# Fitting a minibinder to a response regulator

On this response regulator receiver domain-containing protein from Bacteroidota, the binder covers a hydrophobic patch of helical surface, its polar rim and the neighboring loops.

Target: MKILIVEDDELKYQHLENFLNGLTPRATITWKKSYQTGLVEIMSAAYDLILLDMSMHIYEKVAGESGGSFETYAGRLILNEMDMNDVETKVIVITGYDVYGDGKTLQTLKHELREEFGPFYLDTVYFVSKEEKWRKELSDLIKANFPTV

Starting binder, 94 residues: NKLTIQEKKRQVLQLSSKFLIFFVKNKEEQSDEAIEEAAEQFKADYEEYLAQLEAEGQGLSEEDRAELDAYHQEHADQLRILKEEHLEKYRASQ

The binder's first helix lies across the patch, while its third meets the loops. Every structure and outcome here is a model's prediction rather than an experimental result. Each mutant is made from the parent, the best binder so far.

## Mutant 1

Would dropping L13→R, I21→M and E74→L mean missing a better binder? No, predicted binding declines sharply. No reliable pose emerges. Arginine may suit L13's hydrophobic site against target Y35, I58 and L77 poorly, but the other mutations also replace interface residues.

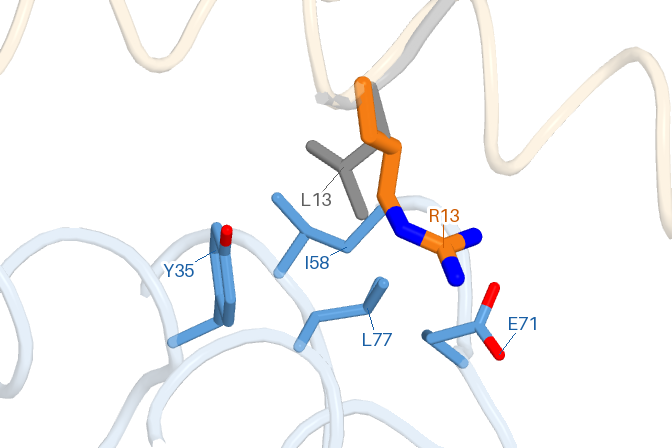
L13→R overlaid on the parent's pose, old side chain gray and new orange, with target Y35, I58, E71 and L77 in blue. Only one of the repeated predictions is pictured each time, with dashes for its possible hydrogen bonds; the text follows the consensus of the predictions, so the two can differ.

## Mutant 2

If we make S17→F, L20→T and V24→I, do we lose affinity? Yes, predicted affinity falls steeply. Phenylalanine adds packing but sacrifices serine's hydrogen bond to target Y35. The smaller threonine only grazes target V40, and isoleucine loses target M43 and S44.

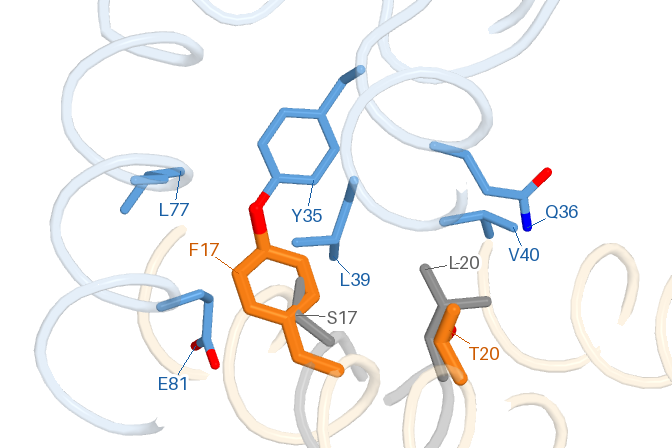
S17→F and L20→T beside target Y35, Q36, V40 and E81.

## Mutant 3

Is binding better after S17→A, I21→K, Y71→F and L82→F? No, it is predicted to be far worse. Lysine forms a salt bridge with target E81 but leaves target L39, and hydrogen bonds to target Y35 and N85 disappear. The charge pair apparently cannot compensate.

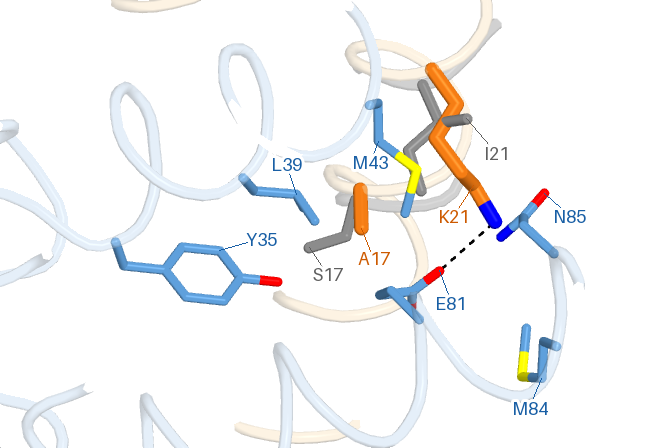
I21→K and S17→A beside target Y35, L39, E81 and N85.

## Mutant 4

Do Q30→A, H72→F and Y90→V help, hurt or neither? They help predicted binding, and this becomes the parent. Binder position 30 lies in a loop, and 72 and 90 in helix 3. None steadily touches the target before or after, so contacts don't explain the gain.

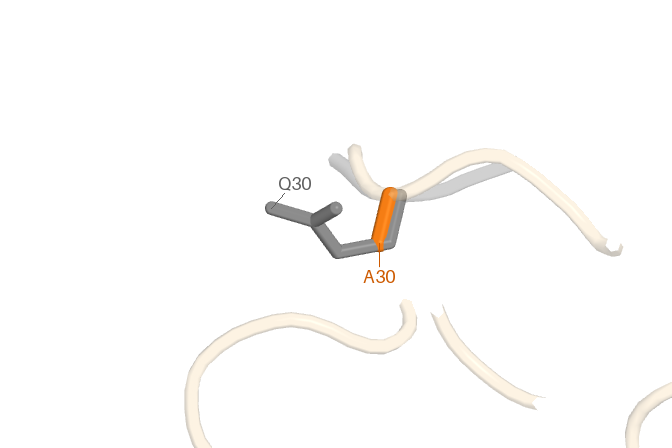
Q30→A, with no target residue close enough to draw.

## Mutant 5

Would skipping L20→Y, I21→L, E74→I and Q78→M cost us a better binder? No, modelled binding is much weaker. Tyrosine exchanges target V40 for Y59, leucine loses target L39, and isoleucine cannot make glutamate's hydrogen bonds to target S69.

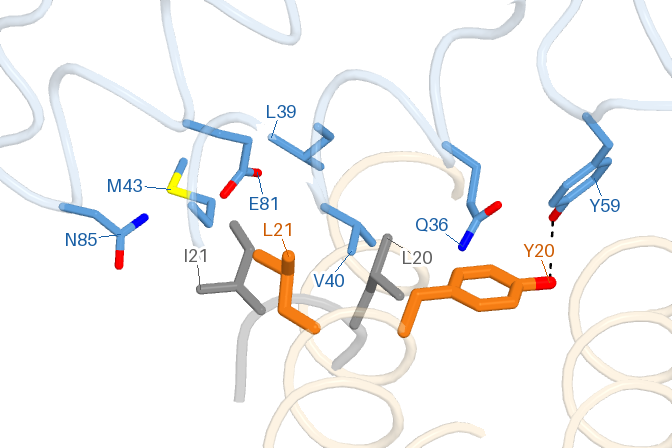
I21→L and L20→Y beside target L39, V40, M43 and Y59.

## Mutant 6

Do we lose affinity with I21→V, E29→K and H86→F? No, predicted affinity is about the same, and the parent stays. The shorter valine gives up target E81 and N85 but keeps L39 and M43, suggesting that the hydrophobic contacts matter more. The other mutations make no lasting contact.

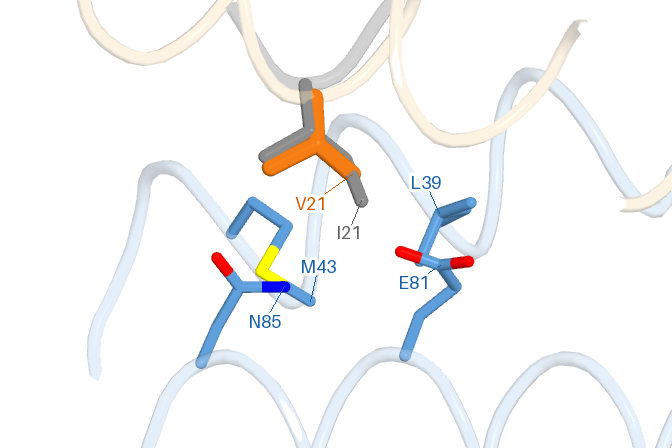
I21→V beside target L39, M43, E81 and N85.

## Mutant 7

Does binding improve after L13→G, L20→A and I21→V? No, the prediction is far worse, with no dependable pose. Valine was tolerated in mutant 6, so suspicion falls on removing the leucines that cover target Y35, I58 and V40. Glycine can also destabilize a helix.

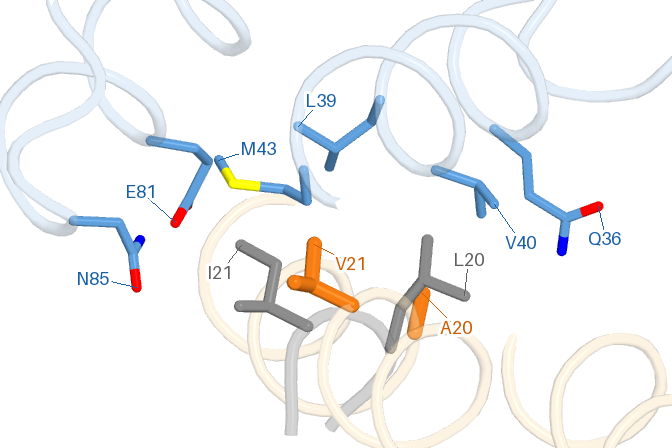
I21→V and L20→A overlaid on the parent's pose, near target Q36, L39, V40 and M43.

## Mutant 8

How do I5→L, F22→K, E47→A and A51→E rate? They help predicted binding and are carried forward. These positions in helices 1 and 2 stay off the interface, but binder L13 gains packing against target E71, and binder L20 against target L39. The benefit may be indirect.

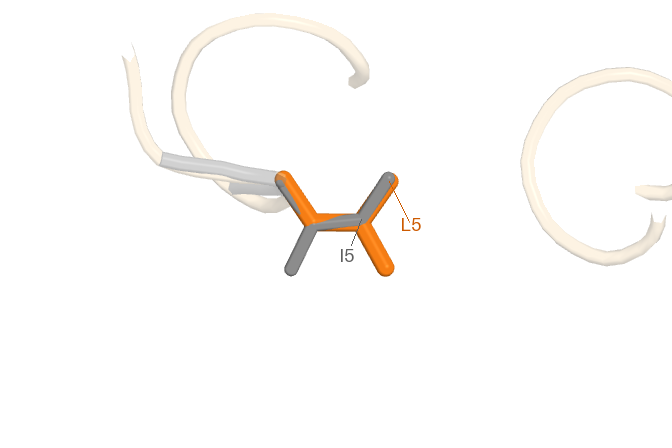
I5→L, with no target residue within drawing range.

## Mutant 9

Would discarding F19→Q, I21→V, K25→R and V90→W lose us a better binder? No, predicted binding declines. Arginine trades lysine's hydrogen bond to target N85 for one to the target's M43 backbone, while binder R10 loses packing against target E71 and L77. Positions 19 and 90 make no steady contact.

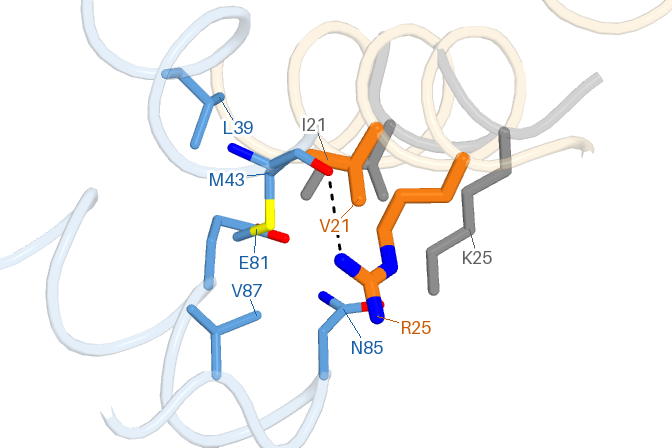
I21→V and K25→R beside target L39, M43 and N85.

## Mutant 10

Do R10→I, Y71→N, E74→Q and H75→F cost affinity? Yes, computed affinity drops sharply. Isoleucine removes the salt bridge to target E71. On helix 3, asparagine loses tyrosine's packing against target I58, glutamine drops the hydrogen bonds to target S69, and phenylalanine loses target Y59.

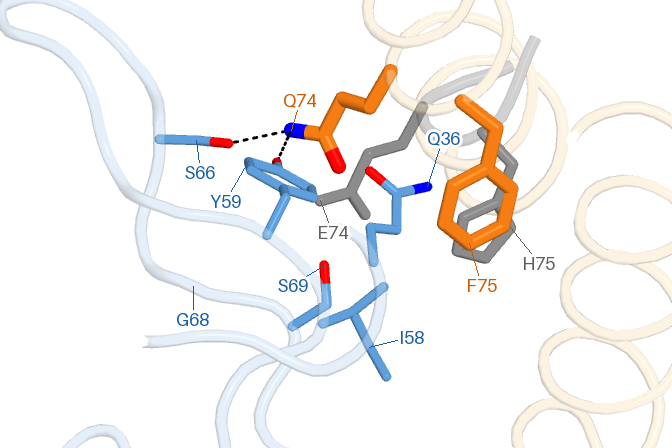
E74→Q and H75→F beside target I58, Y59 and S69.

## Mutant 11

Is binding better with Q14→F, K18→V and Y71→V, or not? Not: it is modelled as much worse. Position 14 shifts from target L77 to E81 and M84. Neither valine holds a contact; at 71, it is probably too short to cover target I58 and S69 as tyrosine does.

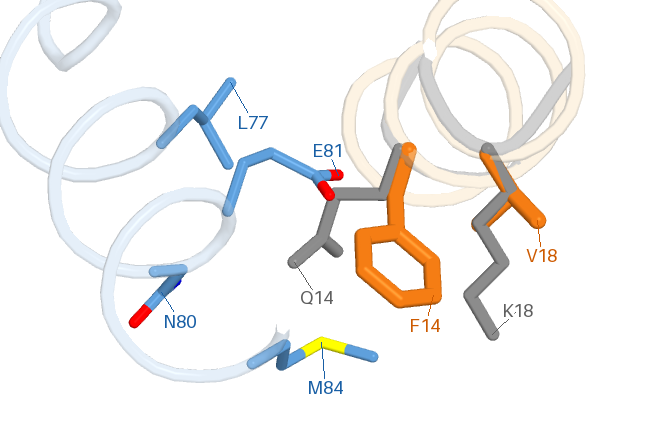
Q14→F and K18→V beside target L77, E81 and M84.

## Mutant 12

Are L13→F, S17→K, I21→M and E74→F helpful, harmful or neutral? They hurt predicted binding badly, leaving the pose uncertain. Larger side chains at 13 and 17 may crowd target Y35, and phenylalanine at 74 cannot replace glutamate's hydrogen bonds to target S69.

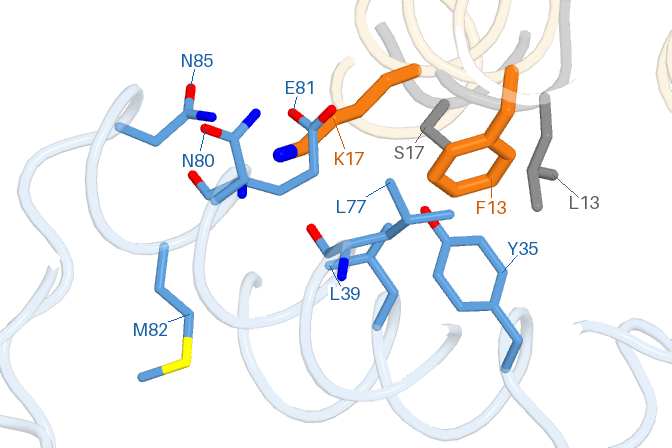
L13→F and S17→K overlaid on the parent's pose, near target Y35, L77 and E81.

## Mutant 13

If we drop V24→R, E74→Y and Q78→R, do we miss a better binder? No, expected binding is far weaker. Arginine at 24 keeps target V40 but loses the compact valine's contacts with target M43 and S44. Both helix 3 replacements still meet target Y59, but the hydrogen bonds to target S69 vanish.

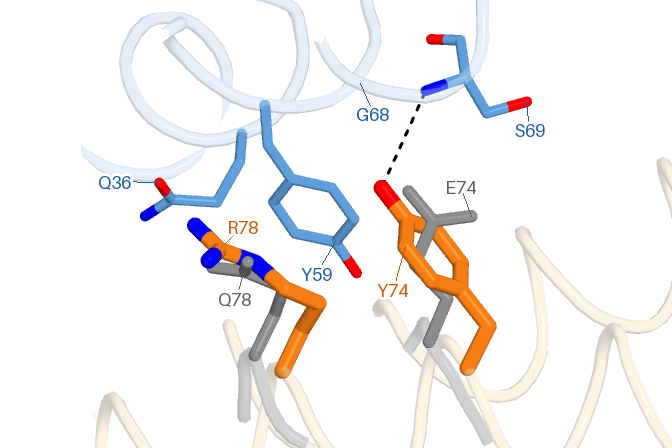
E74→Y and Q78→R beside target Y59 and S69.

## Mutant 14

If we make Q14→R, I21→V and Q78→E, does affinity fall? Yes, predicted affinity falls. Arginine still rests against target L77, and glutamate against target Y59. Valine sheds the same contacts as in the neutral mutant 6, so the contacts leave this decline unexplained.

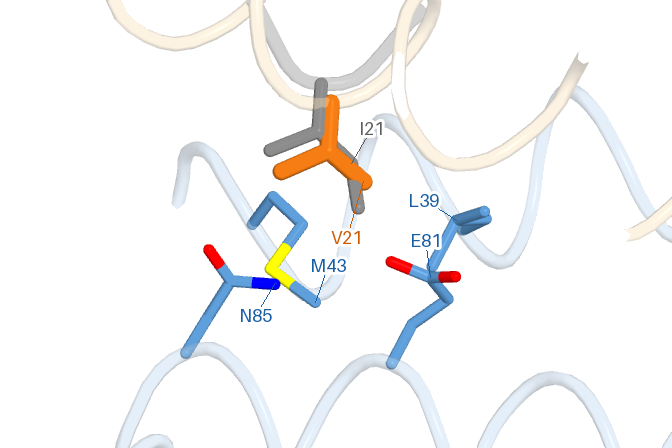
I21→V beside target L39, M43, E81 and N85.

## Mutant 15

Is binding stronger after L13→F, Q14→F and V24→I? No, it is predicted to be much weaker, and no trustworthy pose results. Adjacent aromatic rings may be too bulky around target L77, which both original side chains touch.

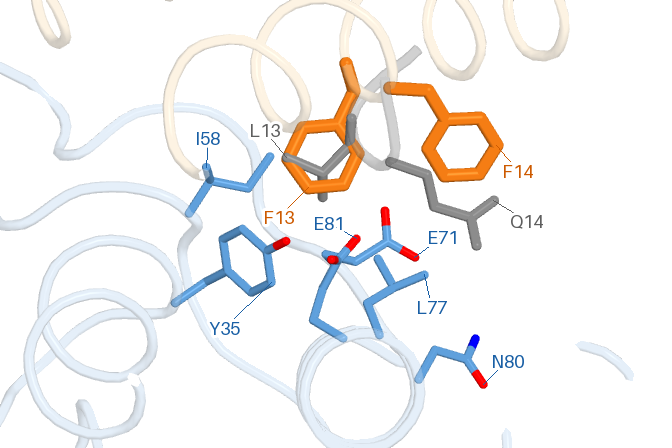
L13→F and Q14→F with target Y35, I58 and L77.

## Mutant 16

Do L20→I, V24→R and H75→Y help, hurt or change nothing? They greatly hurt modelled binding. Without a settled pose, we can only infer that altered branching and added charge fit poorly around target V40, or that tyrosine disturbs histidine's site at target I58 and Y59.

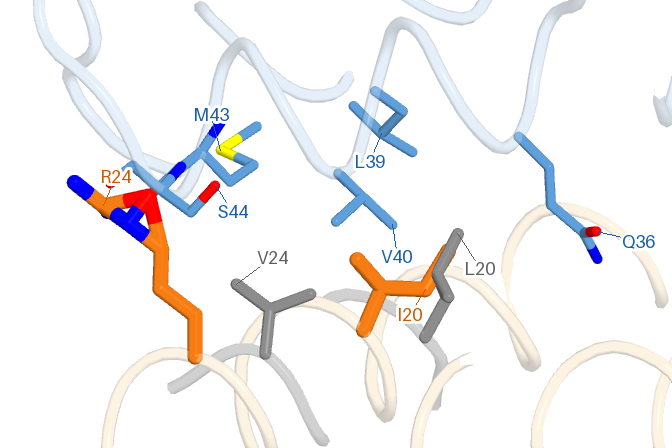
V24→R and L20→I with target L39, V40, M43 and S44.

## Mutant 17

Would leaving out R10→E, L13→K, L20→I and I21→V overlook a better binder? No, predicted binding declines steeply, with no clear pose. Glutamate probably repels target E71, arginine's former partner, while lysine brings charge to a largely hydrophobic site.

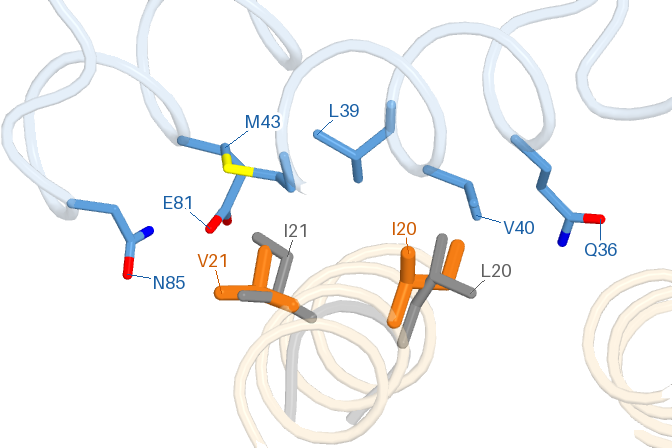
I21→V and L20→I with target Q36, L39, V40 and M43.

## Mutant 18

Do we give up affinity with R10→Q, V24→T and Q78→E? Yes, the predicted loss is large. Glutamine replaces the salt bridge to target E71 with a hydrogen bond, and binder L13 and S17 lose some packing. Threonine and glutamate preserve their positions' contacts, though threonine's hydroxyl may suit target V40 and M43 poorly.

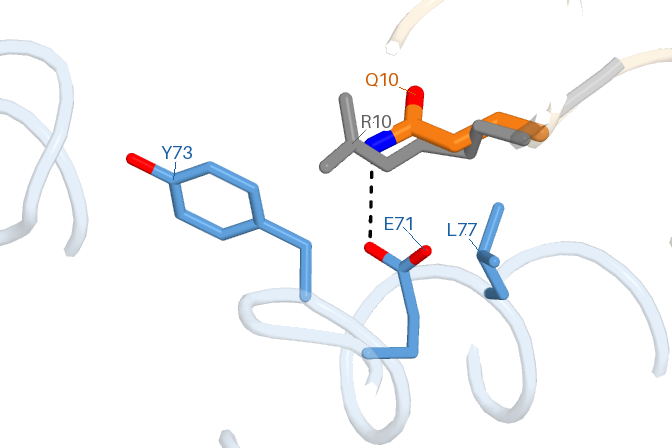
R10→Q beside target E71, Y73 and L77.

## What this target wants

The best design is mutant 8, which adds I5→L, F22→K, E47→A and A51→E to mutant 4's Q30→A, H72→F and Y90→V.

Final binder: NKLTLQEKKRQVLQLSSKFLIKFVKNKEEASDEAIEEAAEQFKADYAEYLEQLEAEGQGLSEEDRAELDAYFQEHADQLRILKEEHLEKVRASQ

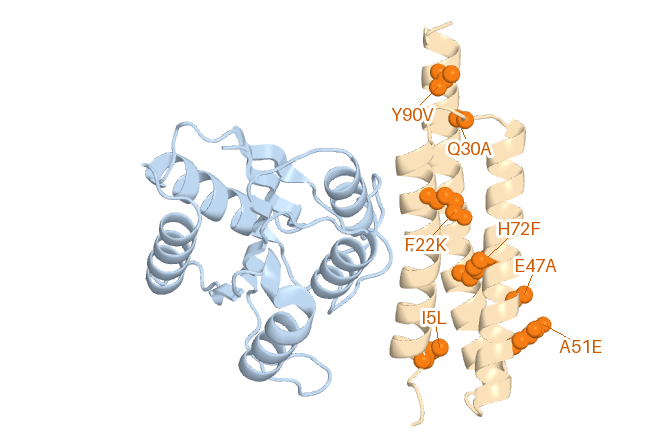
The final complex, target pale blue and binder pale orange, with side chains changed from the start as orange spheres.

Its confidently predicted interface keeps all the original contact residues, and both gains come from changes elsewhere. Because mutations came in groups, preferences at single positions remain inferences.

On helix 1, the predictions favor aliphatic side chains: L13 against target Y35, I58 and L77, and L20, I21 and V24 across target L39, V40 and M43. Valine at 21 appears tolerable in one combination. Around these they favor polar partners: a positive R10 for target E71, a small S17 hydrogen bonding to target Y35, and K25 reaching target N85.

On helix 3, they favor the rings of Y71 and H75 against target I58, with hydrogen bonds from H75 to target Y59 and from E74 to target S69.

They disfavor adding charge or aromatic bulk to helix 1's hydrophobic face, trimming its leucines, and removing the partners of target E71 and S69.